Designing a minibinder against an acyl carrier protein

The target, an acyl carrier protein from Actinomycetes: MGSPVPPSRPEPLTQPDPLTQTRPPGPPGRAEVIGMLAGFGDRGTGEVGETLDSLELTWLITQVEQRYGVELDLSDEVFAHMGTVTGAVDTLARVLPGASGHG

The starting binder, 72 residues long: SPAEKAERLQHKRKLSPEEQIEVIRKAAKHPFLIRKALRELKEYVAVLGPGDPETEYWQALIEYLEEVLRRR

Structure prediction before any mutation:
Amino acid sequence: MGSPVPPSRPEPLTQPDPLTQTRPPGPPGRAEVIGMLAGFGDRGTGEVGETLDSLELTWLITQVEQRYGVELDLSDEVFAHMGTVTGAVDTLARVLPGASGHG
Amino acid sequence: SPAEKAERLQHKRKLSPEEQIEVIRKAAKHPFLIRKALRELKEYVAVLGPGDPETEYWQALIEYLEEVLRRR
């Protein structure tokens, strides 16, 4: 009989997960917001400035809505506070569900 | 400087056409974002000048966004 065949090692089911989730546990922190903004234009996180232009803010809203499965209905007053990374983080923490939902 | 500002705007807008359409659709739902985008685009067009090949594209987008505001 020929050589025995060694058993296959089970494949680890591991992939990078750079903030893409179907149901995140809570509002995004500063690092997560910067990570989402870095996705705009495929930037490094160190290239994300504090001041957000209209495309960056719209992109951030889109990413949050997709990741959290919600539709954000924000007033002009609320958007005015989101002109910076700091303001966006603070606003999202107030308008998104907190540590919602254990079983 | 104007040249530095234009380069930064172009770099920030390296999105696929599908992504650009989605971003524009989300902005169109929010008058604040449309007004902010219009101010920024008009500044960018001013930097490019009337002879730049991209100027017609951005002016068409400006007109589209202005129409969206008129309808709201």

The site on the target combines hydrophobic residues (F40, L55, L57, F79) with polar and charged ones (R43, D53, S54, E56, T58, D76). Every structure and outcome here is a model's prediction, untested by experiment. Each candidate mutates the reference, the best design so far, and mutations always refer to the binder.

Problem. In the binder, K26 contacts target T58 and forms a salt bridge with E65, A27 grazes T58, and F32 lies against D76, F79 and A80. What follows from K26H, A27H and F32H together?

Solution. The candidate ranks far lower, and its position on the target is uncertain. Histidine may suit these surroundings poorly, but no single mutation can be blamed.

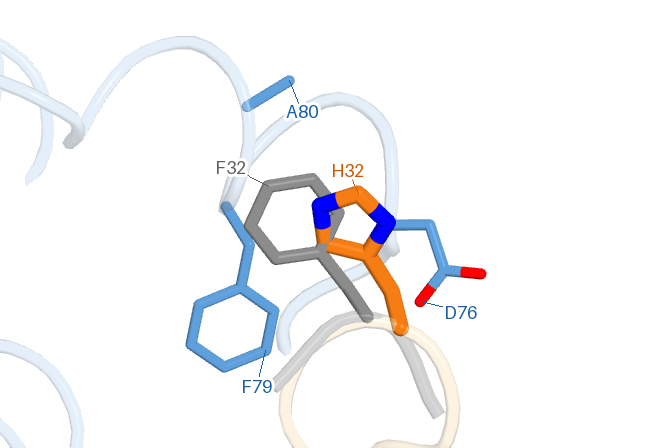
F32H beside target D76, F79 and A80, with the old side chain gray, the new one orange and target residues blue. In every panel, a dashed line is a polar contact in that particular model; some don't hold up in repeat predictions, and the text doesn't count them.

Problem. Binder R8, in helix 1, has no steady contact. E40, in helix 3, rests against target D53 and S54 and hydrogen-bonds to the side chain and backbone of S54. How do R8H and E40D fare?

Solution. Predicted affinity decreases. H8 stays free, while D40 keeps the hydrogen bonds but loses the packing. Binder K36 also loses its bond to the target's L52 backbone. Aspartate may be too short.

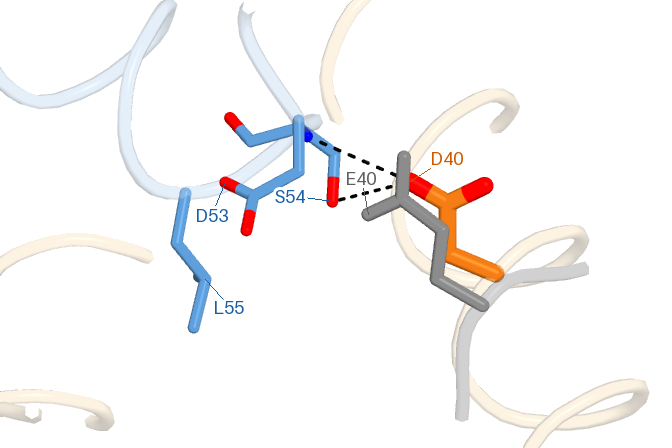
E40D near target D53, S54 and L55.

Problem. Binder loop residue L15 touches target F40, and E40 bonds to target S54. What do L15A and E40I do?

Solution. The candidate scores far below the reference and has no reliable placement. Alanine offers less hydrophobic surface and isoleucine's side chain cannot hydrogen-bond, so either could be responsible.

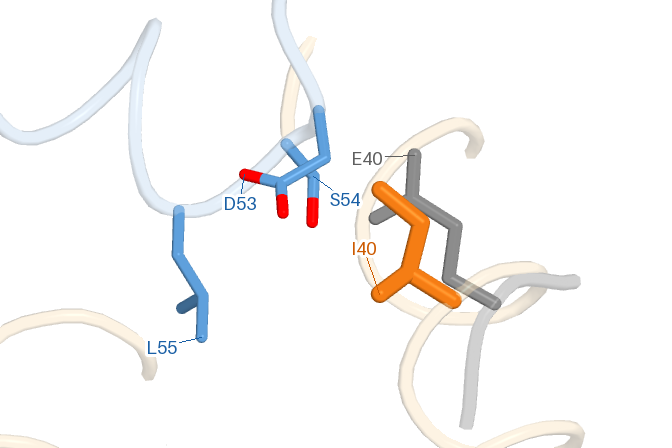
E40I overlaid on the reference pose, near target D53, S54 and L55.

Problem. What about R8H alone, at a position without steady contact?

Solution. The ranking is essentially unchanged, and H8 finds no lasting partner. This points to E40D as the cause of the pair's earlier decline.

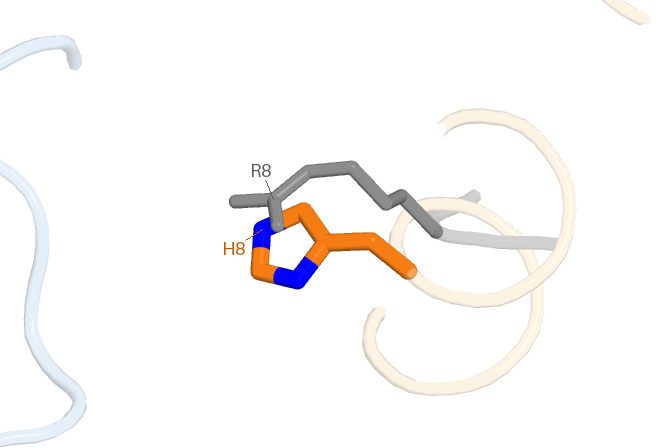
R8H, with the old binder overlaid on the new pose and no target residue close enough to draw.

Problem. Binder K14 brushes target G41, and K26, in helix 2, pairs with target E65. How do K14I and K26E compare?

Solution. They score about level with the reference, which stays. I14 still brushes G41, while E26 touches target T58 and I61 and sits near the like-charged E65. The salt bridge seems dispensable, though other changes could offset its loss.

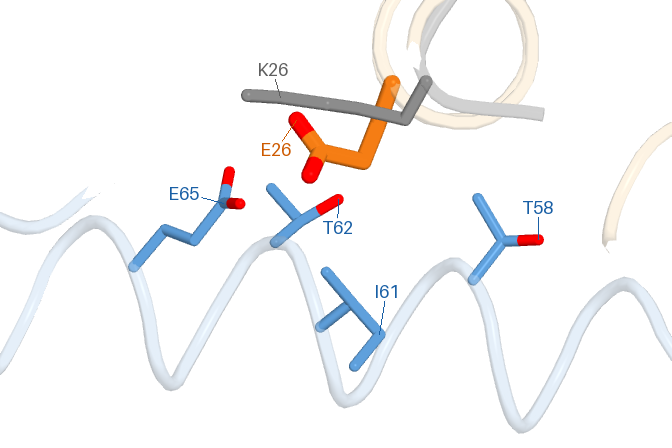
K26E among target T58, I61, T62 and E65.

Problem. L33, in the binder's helix 3, nestles against target L57, T58 and F79. What is the effect of L33Y?

Solution. The candidate ranks lower, with no dependable pose. Tyrosine may be too bulky or polar for this largely hydrophobic spot.

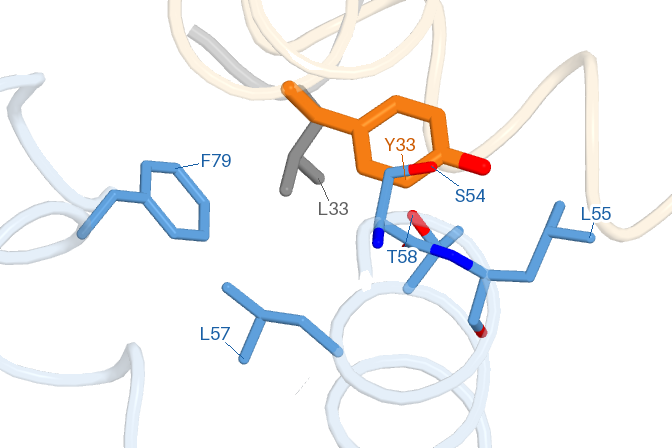
L33Y overlaid on the reference pose, near target L57, T58 and F79.

Problem. Binder E22 and A27 skim target T62 and T58 respectively, and E40 bonds to S54. What happens with E22P, A27P and E40D?

Solution. Predicted affinity decreases, and the binding arrangement is unresolved. Prolines could disrupt helix 2, although E40D is already suspect.

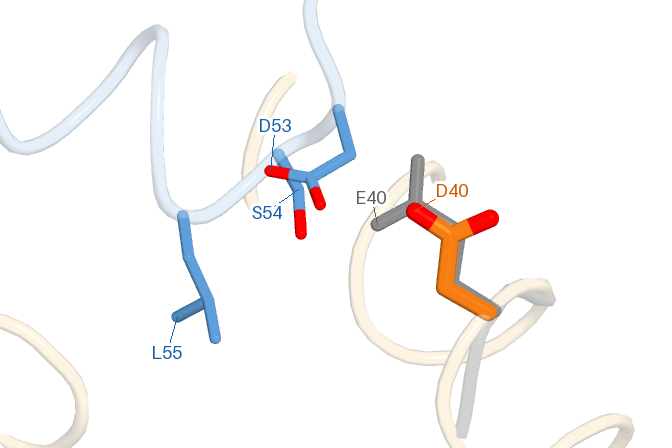
E40D overlaid on the reference pose, beside target D53, S54 and L55.

Problem. Binder H11 touches target R43, V23 touches L55 and T58, and F32 covers D76, F79 and A80. Where do H11N, V23L and F32Y rank?

Solution. They rank higher, and the candidate becomes the reference. L23 additionally reaches target F40 and W59, Y32 keeps the same partners, and N11 lightly touches R43 and E56. Binder K26 trades its salt bridge for contact with target T62. Leucine's wider hydrophobic reach is a plausible cause, though the mutations are not separated.

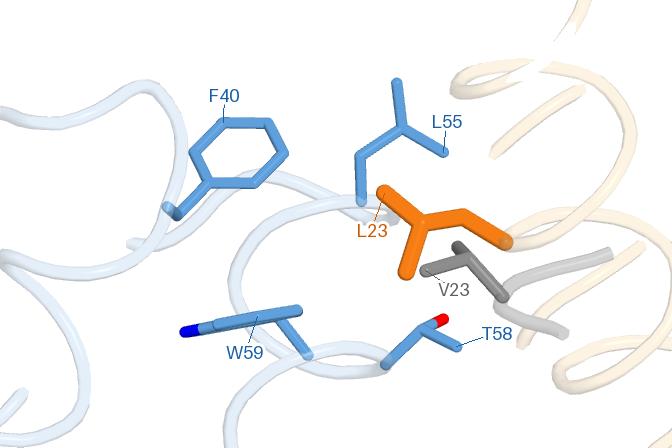
V23L among target F40, L55, T58 and W59.

Problem. Binder E40 bonds to target S54 while lying near the like-charged D53. What does the neutral amide of E40N bring?

Solution. Predicted affinity decreases sharply. N40 only grazes D53 and S54, and binder K36 loses its hold on target L52 and D53. Glutamate's length and hydrogen bonds apparently outweigh any repulsion.

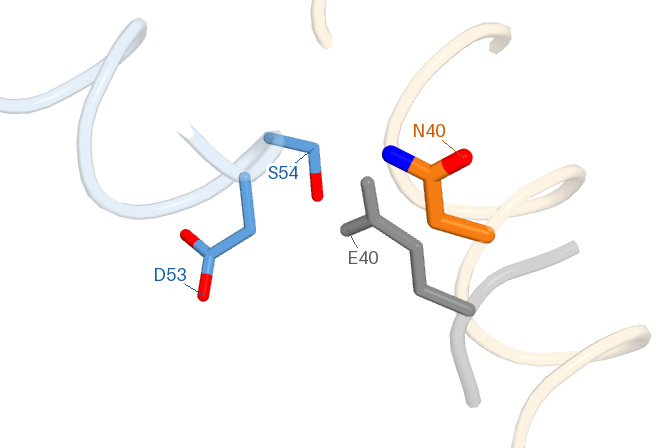
E40N beside target D53 and S54.

Problem. K36, in the binder's helix 3, bonds to the target's L52 backbone and lies along D53 and S54. How does K36S do?

Solution. The modelled interface deteriorates. S36 makes only faint contact with S54, and the binder shifts. Serine is probably too short to reach that backbone.

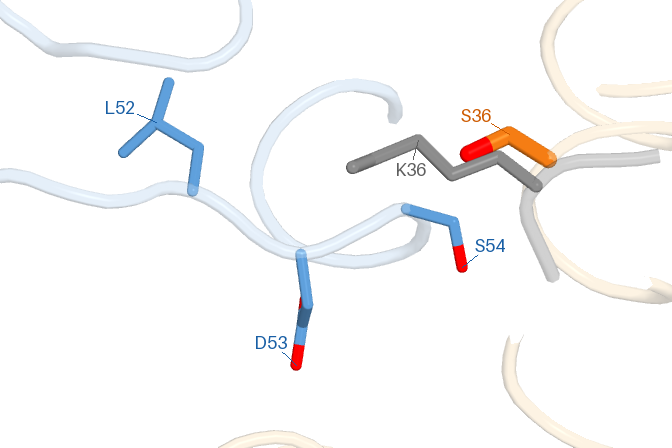
K36S near target L52, D53 and S54.

Problem. Binder N11 brushes target R43 and E56, and K36 bonds to L52. What if N11K accompanies K36S?

Solution. This candidate scores below the reference. In a shifted pose, K11 grazes target E47, S36 touches S54, and binder K29 pairs with target E71. That new salt bridge does not appear to compensate for the lost lysine.

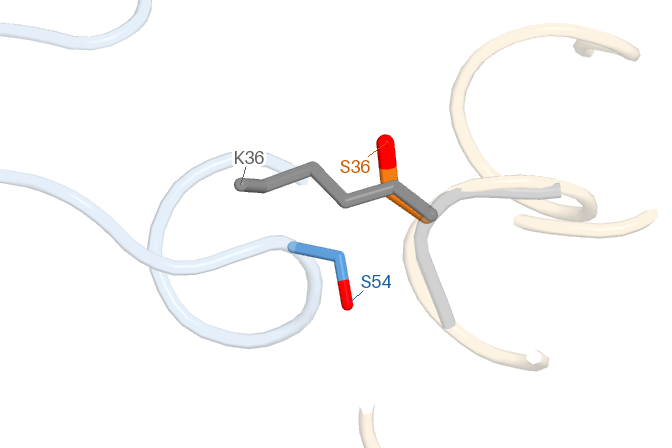
K36S beside target S54, with the old binder overlaid on the new pose.

Problem. L41, in the binder's helix 3, has no steady target contact. What does L41F change?

Solution. Predicted affinity increases greatly, making this the reference. F41 reaches target L55, while binder L33 loses contact with T58. The larger ring probably fills space beside a hydrophobic side chain that leucine could not steadily reach.

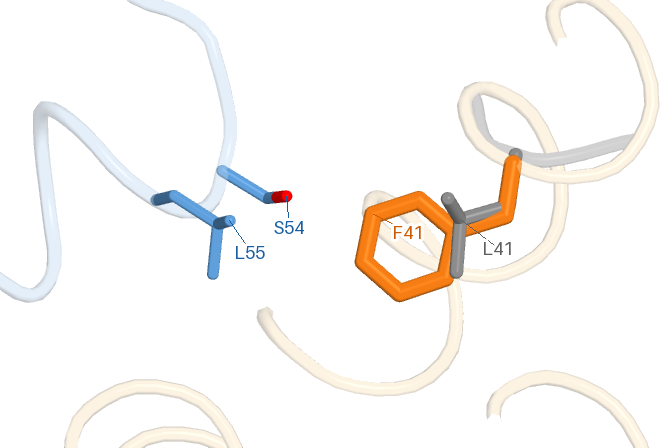
L41F near target S54 and L55.

Problem. Binder K12 touches target F40 and L55 and forms a salt bridge with D53, while Y44 skims D53. What comes of K12A with Y44W?

Solution. The modelled interface improves, and both mutations carry forward. A12 only brushes F40 and L55, and W44 settles against L55. Binder N11 now hydrogen-bonds to target R43 and E56, K14 moves from G41 to R43, and R8 loses a bond to the T51 backbone. Alanine may make room for tryptophan, but their contributions cannot be separated.

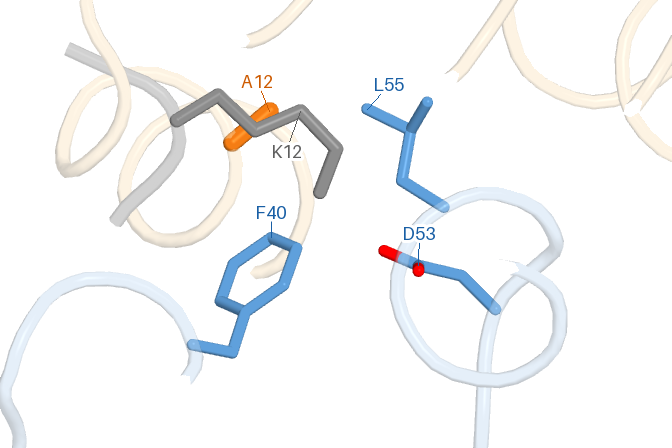
K12A near target F40, D53 and L55.

Problem. Binder L23 contacts target F40, L55, T58 and W59, E40 bonds to S54, and F41 now lightly touches S54 and L55. How do L23Q, E40S and F41L perform?

Solution. The candidate ranks far lower, without a trustworthy pose. It puts a polar group in a hydrophobic patch, shortens a hydrogen-bonding side chain and removes a helpful ring, and any of these could contribute.

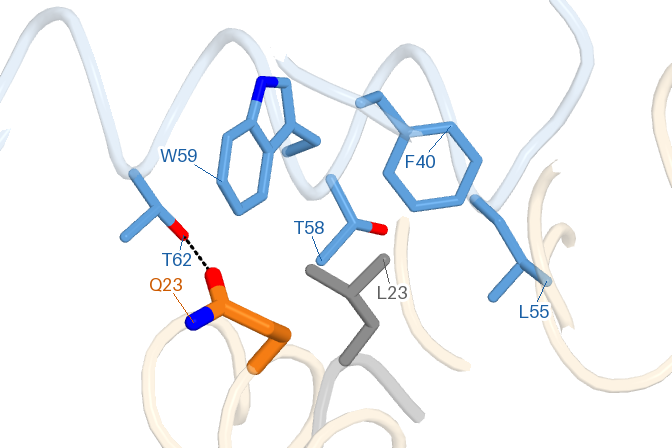
L23Q near target F40, L55, T58 and W59.

Problem. N11, in the binder's helix 1, hydrogen-bonds to target R43 and E56. What is the result of N11Y?

Solution. The candidate scores below the reference. Y11 lies against target F40 and R43 without those bonds. Binder K14 loses R43 and a salt bridge with E47, and I24 loses L55. Aromatic contact seems a poor substitute for the polar network.

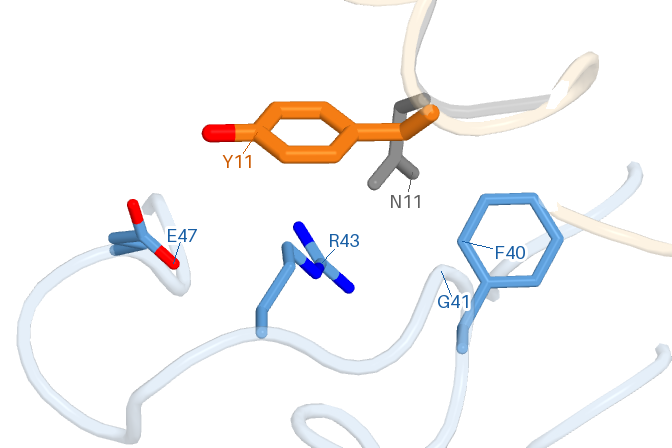
N11Y near target F40, R43 and E47, with the old binder overlaid on the new pose.

Problem. How does the smaller side chain of N11A fare where asparagine links target R43 and E56?

Solution. Predicted affinity decreases steeply. A11 touches only target F40, and binder K14 and I24 lose the same contacts as with tyrosine. Alanine presumably supplies neither the hydrogen bonds nor enough compensating surface.

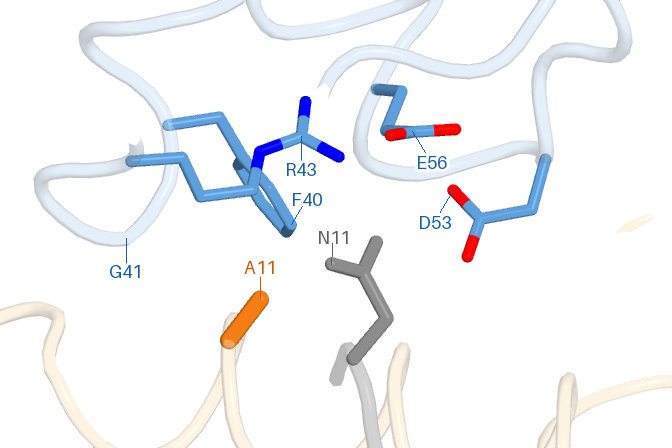
N11A near target F40, R43 and E56.

Problem. Binder A27 rests on target T58, and F41 brushes S54 and L55. What do A27V and F41L produce?

Solution. The modelled interface deteriorates. V27 keeps T58, L41 has no steady contact, and binder N11 loses its hydrogen bonds. Given the earlier gain from L41F, its reversal is the likelier cause, though valine may contribute.

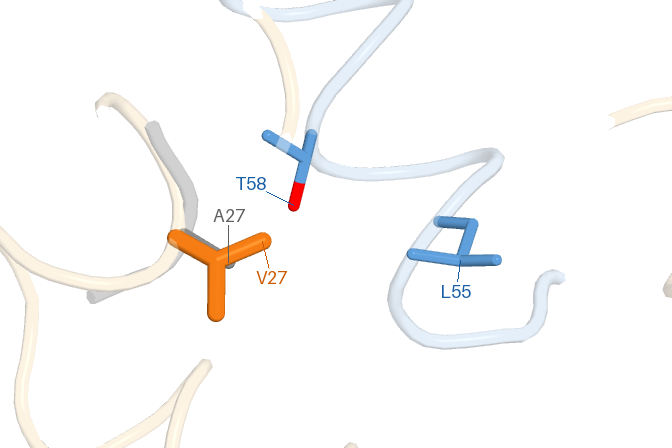
A27V beside target L55 and T58.

Problem. Binder N11 bonds to a positive target residue, R43, and a negative one, E56. Where does N11R land?

Solution. It ranks lower. R11 forms a salt bridge with E56 and touches target F40, but brings its charge close to R43. Binder K14 loses target R43 and E47. Neutral asparagine, which both donates and accepts hydrogen bonds, seems better suited to these opposite charges.

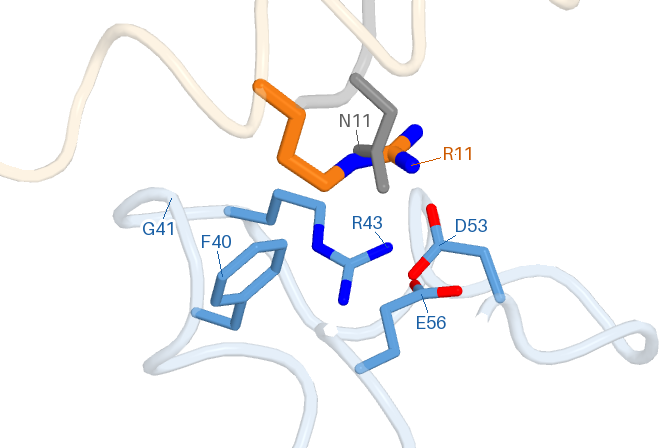
N11R near target F40, R43 and E56.

The best design carries H11N, K12A, V23L, F32Y, L41F and Y44W. It ranks far higher than the start, and its interface is predicted with confidence.

Its sequence: SPAEKAERLQNARKLSPEEQIELIRKAAKHPYLIRKALREFKEWVAVLGPGDPETEYWQALIEYLEEVLRRR

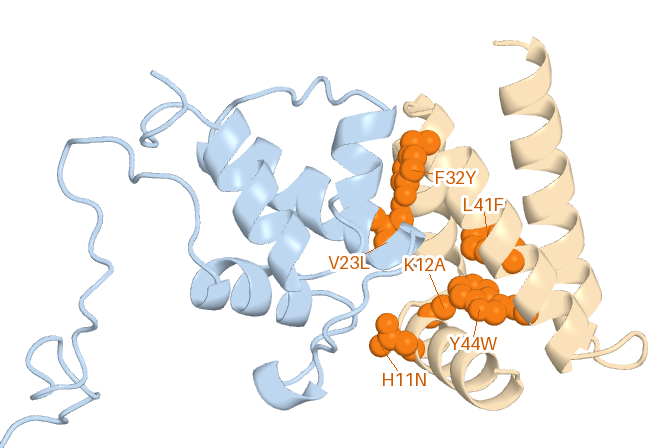
The final complex, with the target pale blue, the binder pale orange and side chains that differ from the start as orange spheres.

For this target, the predictions favor hydrophobic cover around its L55: leucine at binder position 23, phenylalanine at 41 and tryptophan at 44 alongside alanine at 12. Of these, only phenylalanine's benefit is shown in isolation. Near target F79, they favor leucine at binder position 33, with an aromatic ring retained at 32. The polar anchors are binder E40 and K36, long enough to bond to target S54 and the L52 backbone, and N11, a small neutral amide between target R43 and E56. The predictions argue against shortening 36 or 40, placing tyrosine at 33, returning 41 to leucine, or giving up the hydrogen bonds at 11 for bulk, charge or a bare methyl group.